Side-chain edits to an antibody Fv against an Azospirillum protein

The target was the phage tail assembly chaperone-like domain-containing protein from Azospirillum.

Target sequence: MRIKITGDWGSIKAEVARRLAETDRYMQPDFPLTEACRQALTAYRQALRDLNHTFTSPAEVVFPPQPTIEKVKA

Starting Fv, with heavy (HC) and light (LC) chains each numbered sequentially: VH: QVQLVQSGAEVKKPGASVKVSCKASGYNITDHRMNWMRQAPGQGLEWMGWILQLVRRTTYADKFQGRVTFTLDTSISTAYMELSRLRSDDTAVYYCARGNSYRGQALDYWGQGTLVTVSS VL: DVVMTQSPLSLPVTLGQPASISCRSSQSLLDDKGNTYLHWYLQKPGQSPQLLIYLVSNRASGVPDRFSGSGSGTDFTLKISRVEAEDVGVYYCMQKVGPPSTFGQGTKLEIK

The two are predicted to dock like this:
């Protein structure tokens, strides 16, 4: 679900921080992600970090969708 | 291994349009900026813009705004650049190149180039 | 727009000798995260450009260690410690701090 954030860079940065924090545990080296999911999460997190270079106005920002978590079988 | 393969050379008349394709392999094209550049004969490189599907963002250099369109067909991993209302000074080699977001959007892989010749 | 100015535009060099190319930007290329968005490309005769150096000083994969980049703020340098025949081509600096992205005019390196 995409959340609309207010049109200022402070609010955008706060939402980026929240989304990065939500996904930090999946990036641990021993978390059992499929390779495809690891790549998608890596791309997602990098897109979050790059939003202020991707968009010139905070009002235009579109957040990347968070990937569905996919684990390898135990 | 990342590879970008472009469509073949084109000859066009002034006023026509051209659509250059760039087929990517070795990565998911939705996840990185696809940049387009051109190089007129004997001249330097000129950036035209980029498209990033992950956030549905397209950016065009002002010089080309209104004449160029970037699109993606993710089902066949292909980016397109269409330039309309061609004129003789649009004669150039056109390149696609991937921006690497971990390396400051450096253009780490380039297509082989597509010569577009515009002549009456 | 950020203007990128290279010097020299033509650089004849004797094989085995060092070469140095300067690039100056009209504005700082440093962002609020501490990255400096200056990249170098080489276009060998008849080829597409290839990435040499990213973020001022990092060599791209497969680039020999005789290539090095340095600089800060608005002044940047690409150095080749010992020029080889395969180094012939046109060198471009490029900024990616913001749109539009811009290249320098190019420096044509050739063997005299």
């Amino acid at each position: 679900m995409r959340i609309k954030i207010t049109g200022d860079w402070g609010s955008i940065k706060a939402e980026v921080a929240r989304r990065l924090a939500e996904t930090d545990r999946y990036m641990q080296p021993d978390f059992p992600l499929t390779e495809a999911c690891r790549q998608a999460l890596t791309a997602y997190r990098q897109a979050l970090r790059d939003l202020n270079h991707t968009f010139t106005s905070p009002a235009e920002v579109v957040f990347p969708p968070q990937p569905t978590i996919e684990k390898v079988k135990a | 291994q990342v590879q970008l393969v472009q469509s073949g050379a084109e000859v066009k008349k002034p006023g026509a349009s051209v659509k250059v394709s760039c087929k990517a392999s070795g990565y998911n094209i939705t996840d990185h900026r696809m940049n387009w550049m051109r190089q007129a004969p004997g001249q330097g490189l000129e950036w035209m813009g980029w498209i990033l599907q992950l956030v549905r963002r397209t950016t065009y250099a002002d010089k080309f705004q209104g004449r160029v369109t970037f699109t993606l067909d993710t089902s066949i991993s292909t980016a397109y650049m269409e330039l309309s209302r061609l004129r003789s000074d649009d004669t150039a080699v056109y390149y696609c190149a991937r921006g690497n977001s971990y390396r400051g959007q450096a253009l780490d892989y380039w297509g082989q180039g597509t010569l577009v010749t515009v002549s009456s | 727009d950020v203007v990128m100015t290279q010097s020299p535009l033509s650089l004849p060099v004797t094989l085995g000798q060092p070469a140095s190319i300067s690039c100056r930007s009209s504005q700082s290329l440093l962002d609020d995260k501490g990255n400096t968005y200056l990249h170098w490309y080489l276009q060998k005769p008849g080829q597409s450009p290839q990435l040499l150096i990213y973020l001022v000083s990092n060599r791209a994969s497969g680039v020999p260690d005789r290539f090095s980049g340095s600089g800060s703020g608005t002044d940047f340098t690409l150095k080749i410690s010992r020029v080889e025949a395969e180094d012939v081509g046109v060198y471009y600096c490029m900024q990616k701090v913001g749109p539009p992205s811009t290249f320098g005019q190019g420096t044509k390196l050739e063997i005299k």

All structures and changes in binding were computed by a predictive model, and none was measured.

1. The LC V97Y edit replaced a CDR-L3 valine that only grazed target His53. Versus the starting design, the variant was predicted to be the weaker binder and was set aside. No reliable pose was obtained, so contacts could not explain the loss, although tyrosine may have been too bulky here.

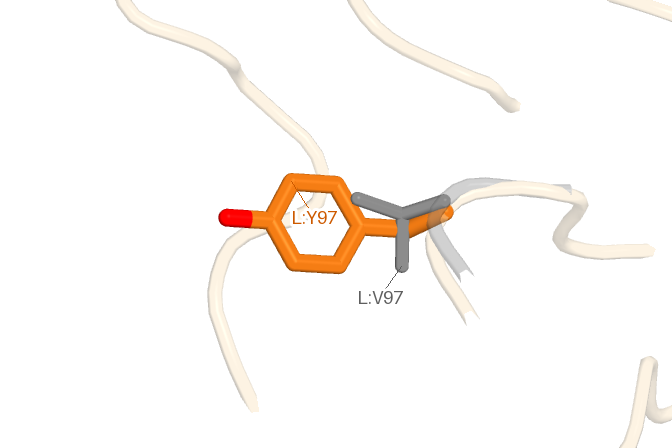
LC V97Y overlaid on the earlier pose, with the old side chain gray and the new one orange; target residues, blue in other close-ups, are too distant to be drawn. Each close-up shows one of several predicted models, with close polar atoms joined by dashes; the text counts only contacts that most of the models share.

2. In CDR-H2, HC V55S replaced a valine that rested against target Phe55 and Pro64. In its presence, predicted binding appeared diminished, and valine was kept. The model could not place the variant with confidence, but a small polar serine would presumably cover this hydrophobic patch poorly.

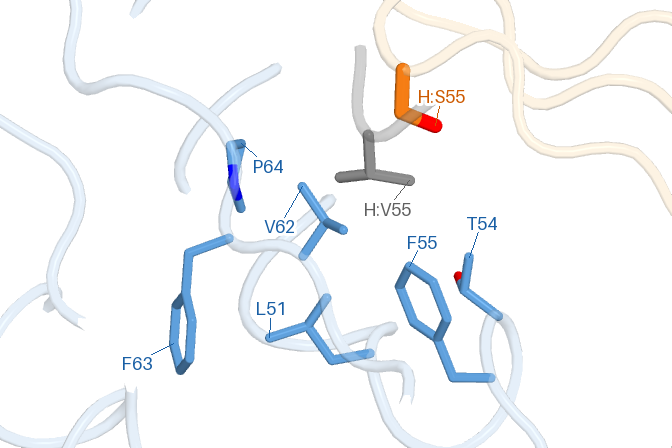
HC V55S overlaid on the earlier pose, with target residues including Phe55, Val62 and Pro64.

3. The HC L52I edit altered a CDR-H2 leucine in marginal contact with target Thr54. Checked in silico, it looked like a downgrade and was dropped. The bound arrangement was uncertain, leaving the cause open; moving the side-chain branch nearer the backbone may have disturbed the loop.

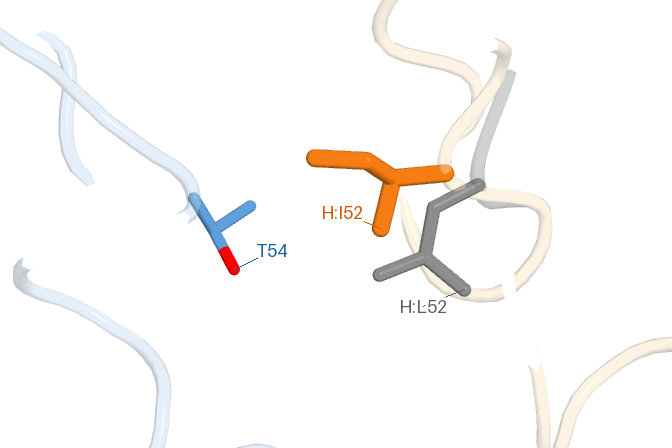
HC L52I overlaid on the earlier pose, beside target Thr54.

4. In CDR-L1, LC D31R replaced an aspartate that lay against target His53 and hydrogen-bonded to it. Relative to the starting design, the variant was predicted to be the stronger binder, and it became the current lead. LC Arg31 still packed against His53, but without the hydrogen bond. Its long, positive side chain may have better suited a surface that also carried target Asp50, although no salt bridge from it was seen.

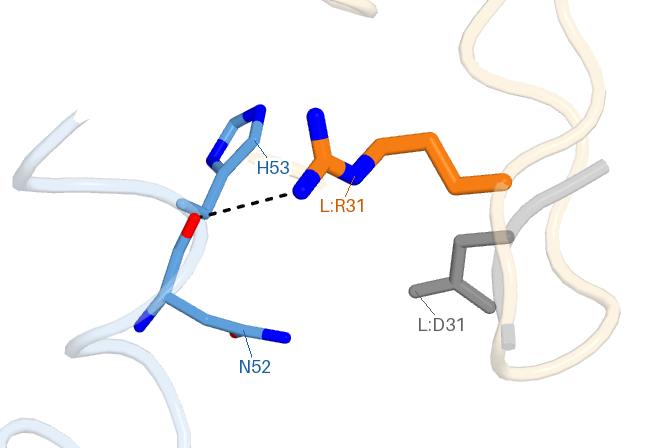
LC D31R with target Asn52 and His53.

5. The HC D31G edit removed a CDR-H1 side chain that sat against Ala43 on a target helix. With glycine there, modelled binding appeared greatly diminished, and the current lead stood. No dependable pose emerged. Glycine plausibly gave up the packing on the helix while also making the loop more flexible.

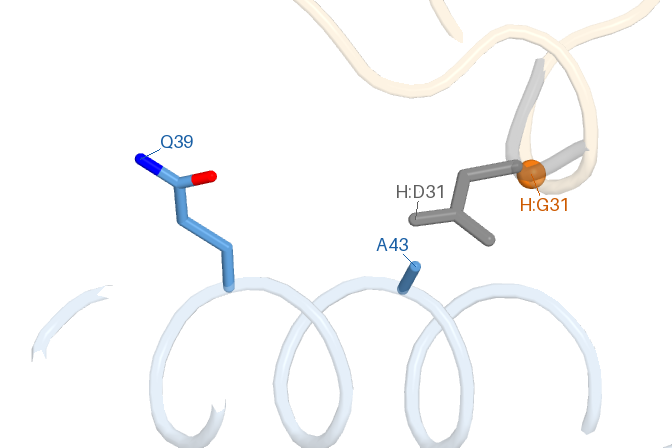
HC D31G overlaid on the earlier pose, with target Gln39 and Ala43.

6. The LC Y37R edit exchanged a CDR-L1 tyrosine that leaned on target His53. In silico, the exchange looked roughly neutral, so tyrosine was retained. LC Arg37 formed a salt bridge with target Asp50 in place of the histidine packing, suggesting that one interaction had been traded for another of similar worth.

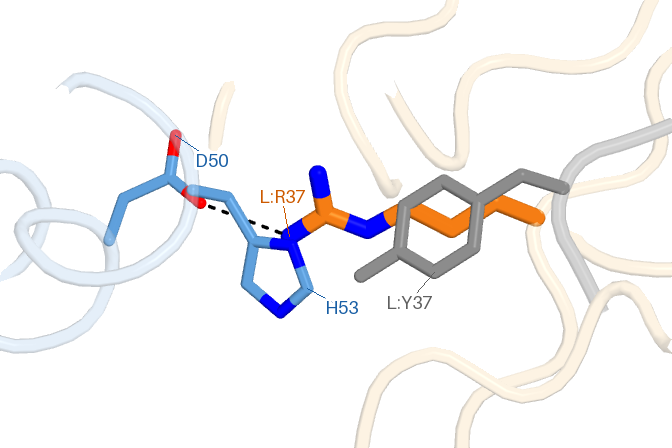
LC Y37R with target Asp50 and His53.

7. In CDR-H3, HC S101I replaced a serine that touched target Gln46 and hydrogen-bonded to it through the serine backbone. Versus the current lead, the variant was predicted to bind more strongly, and the edit was carried forward. HC Ile101 kept both interactions and also reached target Asp50. Elsewhere, HC Arg33 gained a hydrogen bond to the backbone of target His53, and LC Pro99 met target Thr56. The larger side chain probably filled space along the helix that serine had left empty.

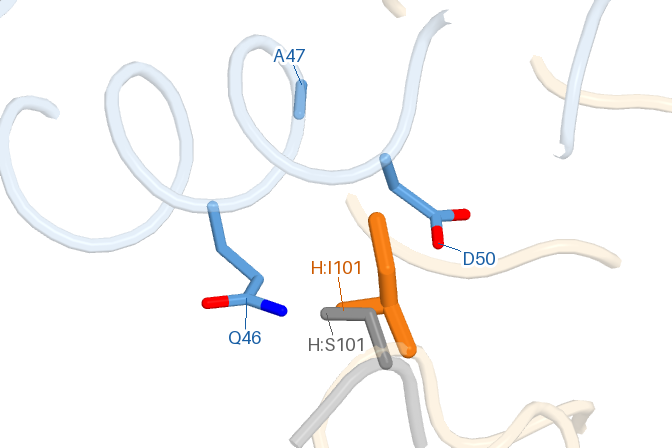
HC S101I with target Gln46, Ala47 and Asp50.

8. The LC Y37T edit put threonine in place of the tyrosine lying against target His53. In its presence, computed binding appeared sharply reduced, and the edit was discarded. The model gave no trustworthy pose. Threonine was probably too short either to replace the ring's packing or to reach target Asp50 as arginine had.

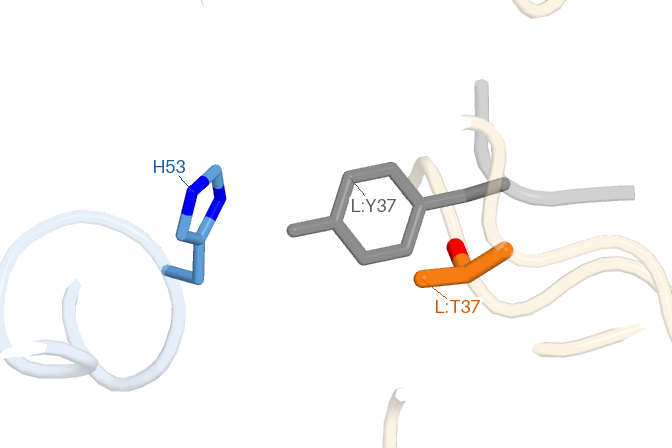
LC Y37T with target His53.

9. With LC Y37E, the same tyrosine beside target His53 became glutamate. Assessed computationally, this looked like a large downgrade, and tyrosine again stayed. LC Glu37 hydrogen-bonded to His53, but HC Arg33 lost both a salt bridge with target Asp50 and its bond to the His53 backbone, while HC Ile101 shifted from Asp50 to target Ala47. A negative charge near Asp50 may have unsettled this region, which would agree with the tolerance of arginine at the same position.

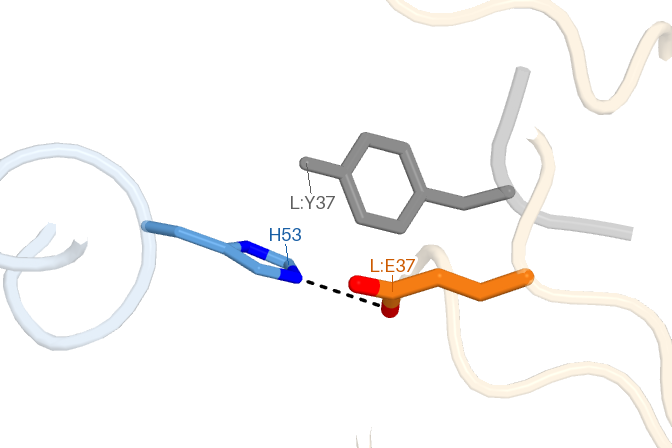
LC Y37E with target His53.

10. The HC V55L edit lengthened the CDR-H2 valine, which in the current lead nestled against target Phe55, Val62 and Pro64. Against that lead, the variant was predicted to be much the weaker binder and was not kept. It could not be positioned reliably. Taken with the serine result, this suggested that the patch required a particular size and shape as well as hydrophobicity.

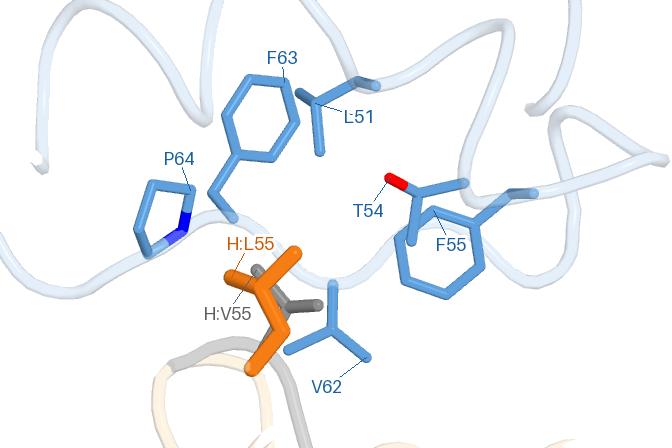
HC V55L overlaid on the earlier pose, with target residues including Phe55, Val62 and Pro64.

11. The HC D31W edit replaced the CDR-H1 aspartate that contacted target Ala43. With tryptophan present, predicted binding appeared enhanced, and the variant became the current lead. HC Trp31 spread across target Gln39, Ala40 and Ala43, and HC Ile101 gained contact with target Ala47. However, HC Arg33 lost its links to target Asp50 and the His53 backbone, and HC Ile101 lost its backbone hydrogen bond to target Gln46. Broad coverage of the alanine-rich helix face apparently outweighed these losses, consistent with the poor showing of glycine.

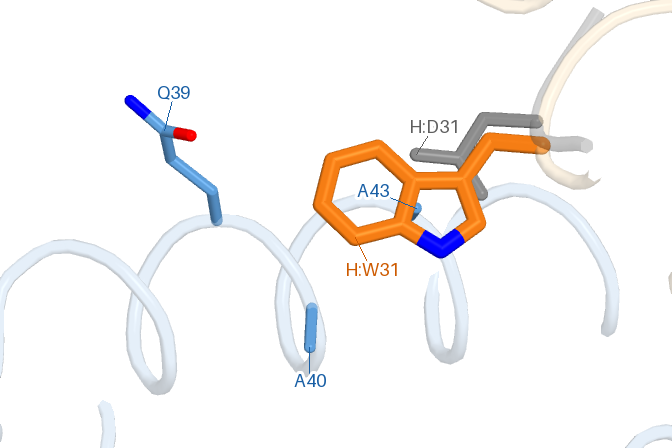
HC D31W with target Gln39, Ala40 and Ala43.

12. In CDR-H3, HC Q105F replaced a glutamine that by then only brushed target Asp50 and His53. Checked in silico, it looked like an upgrade and was adopted. HC Phe105 packed against both residues. Target Thr54 also gained a hydrogen bond from HC Arg33 and contact with HC Trp50, while HC Ile101 drew away from target Ala47. The rigid ring probably offered a fuller packing surface than the flexible amide side chain.

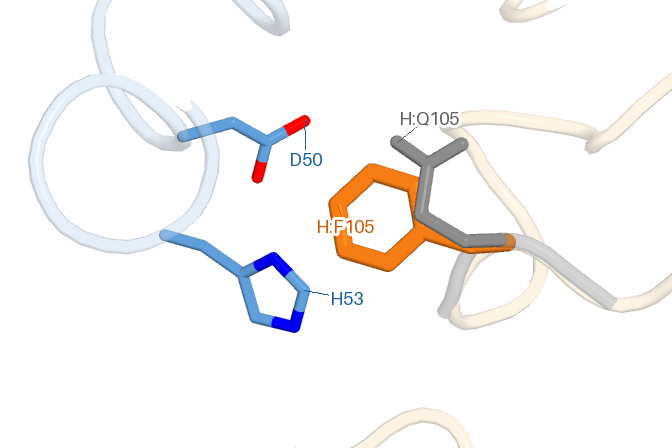
HC Q105F with target Asp50 and His53.

13. The HC Y102R edit changed a CDR-H3 tyrosine that lay across target Thr42 and Gln46 and hydrogen-bonded to the backbone of target Ala43. Compared with the current lead, the variant was predicted to bind far more weakly and was rejected. No credible pose was available, but arginine presumably could not reproduce the combined fit of the ring and its hydroxyl.

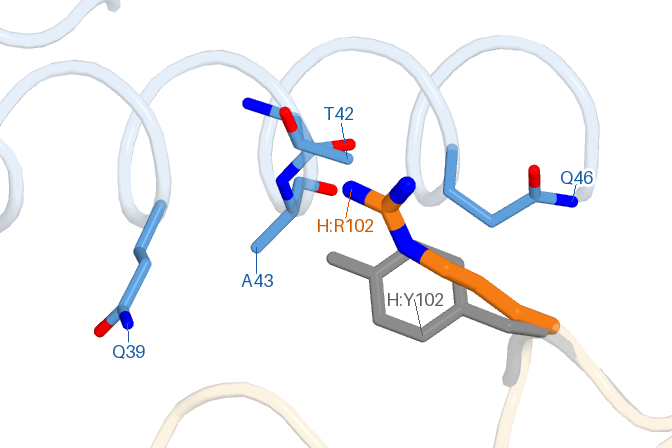
HC Y102R overlaid on the earlier pose, with target Gln39, Thr42, Ala43 and Gln46.

14. The LC D32E edit extended a CDR-L1 aspartate that made only glancing contact with target Asn52. In its presence, modelled binding appeared essentially unaffected, and aspartate was retained. LC Glu32 found no consistent partner on the target, suggesting that neither acid contributed much at this peripheral position.

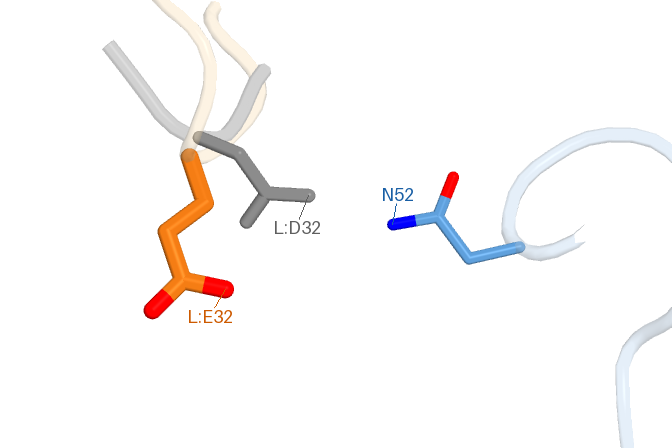
LC D32E with target Asn52.

15. With HC Y102K, lysine replaced the tyrosine that engaged target Thr42, Gln46 and the Ala43 backbone. Evaluated computationally, it looked like a severe downgrade, and the current lead was unchanged. The pose was again unresolved. The similar results for lysine and arginine implied that a flexible cation was a poor substitute for an aromatic ring on this part of the helix.

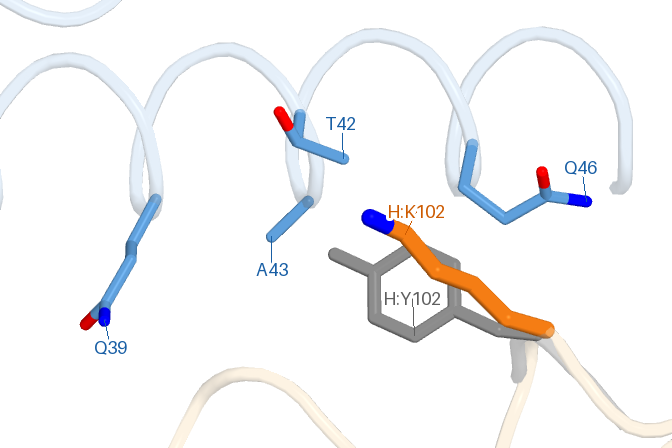
HC Y102K overlaid on the earlier pose, with target Gln39, Thr42, Ala43 and Gln46.

16. In CDR-L3, LC G98Q added a side chain to a glycine that scarcely reached target His53. Versus the current lead, the variant was predicted to be about as good a binder, and it was not adopted. LC Gln98 made no persistent target contact. LC Asp32 gained a hydrogen bond to target Asn52 while the LC Val97 backbone lost one to target His53, and these changes may have cancelled.

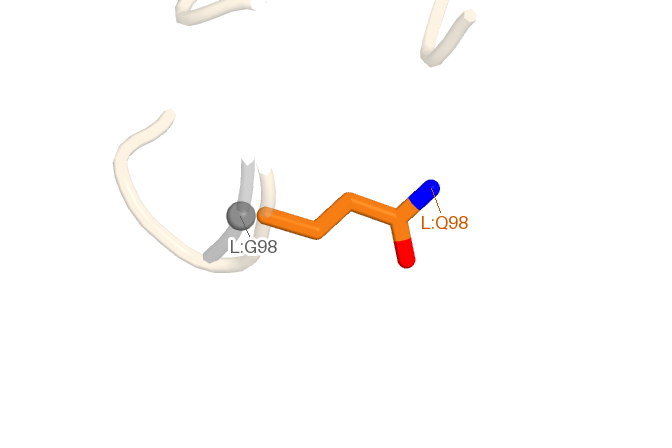
LC G98Q, with no target residue near enough to be drawn.

The best design overall was variant 12, which combined LC D31R with HC S101I, D31W and Q105F. It was predicted to bind far better than the starting design, and its interface was modelled with confidence.

Final sequence: VH: QVQLVQSGAEVKKPGASVKVSCKASGYNITWHRMNWMRQAPGQGLEWMGWILQLVRRTTYADKFQGRVTFTLDTSISTAYMELSRLRSDDTAVYYCARGNIYRGFALDYWGQGTLVTVSS VL: DVVMTQSPLSLPVTLGQPASISCRSSQSLLRDKGNTYLHWYLQKPGQSPQLLIYLVSNRASGVPDRFSGSGSGTDFTLKISRVEAEDVGVYYCMQKVGPPSTFGQGTKLEIK

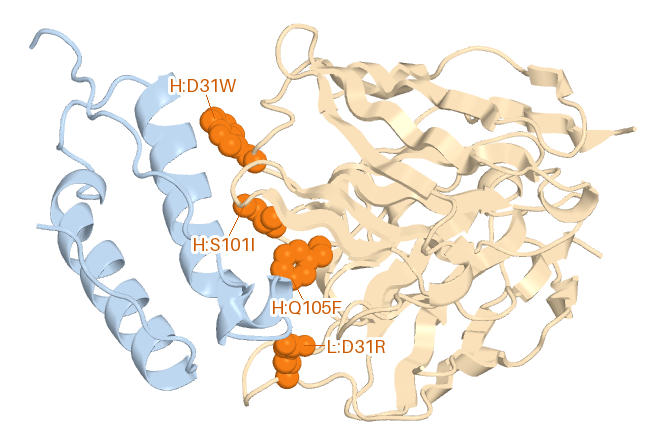
The final complex, with the target pale blue, the binder pale orange and the side chains that differ from the start shown as orange spheres.

Along the target helix, the predictions favored large, nonpolar or aromatic side chains: HC Trp31 over Gln39, Ala40 and Ala43, HC Ile101 against Gln46, and HC Tyr102 across Thr42 and Gln46 with a hydrogen bond to the Ala43 backbone. Around target His53, they favored packing by HC Phe105, LC Arg31 and LC Tyr37, with arginine a comparable alternative at the last position. Backbone hydrogen bonds from LC Lys96 and Val97 also held this histidine. On the hydrophobic patch of target Phe55, Val62 and Pro64, the compact HC Val55 was preferred to both alternatives tried.

The rest of the modelled interface was never edited, so its preferences remained untested. HC Arg33, Trp50 and Arg57 converged on target Thr54, HC Arg57 also paired with target Glu60, and HC Leu54 touched target Ala47 and Pro64.

The predictions weighed most heavily against glycine at HC 31, leucine at HC 55, arginine or lysine at HC 102, and threonine or glutamate at LC 37. They also disfavored serine at HC 55, isoleucine at HC 52 and tyrosine at LC 97. Overall, they favored added bulk where it could lie against the helix or His53, even at the cost of some polar bonds, together with preservation of the side chains that already fitted closely.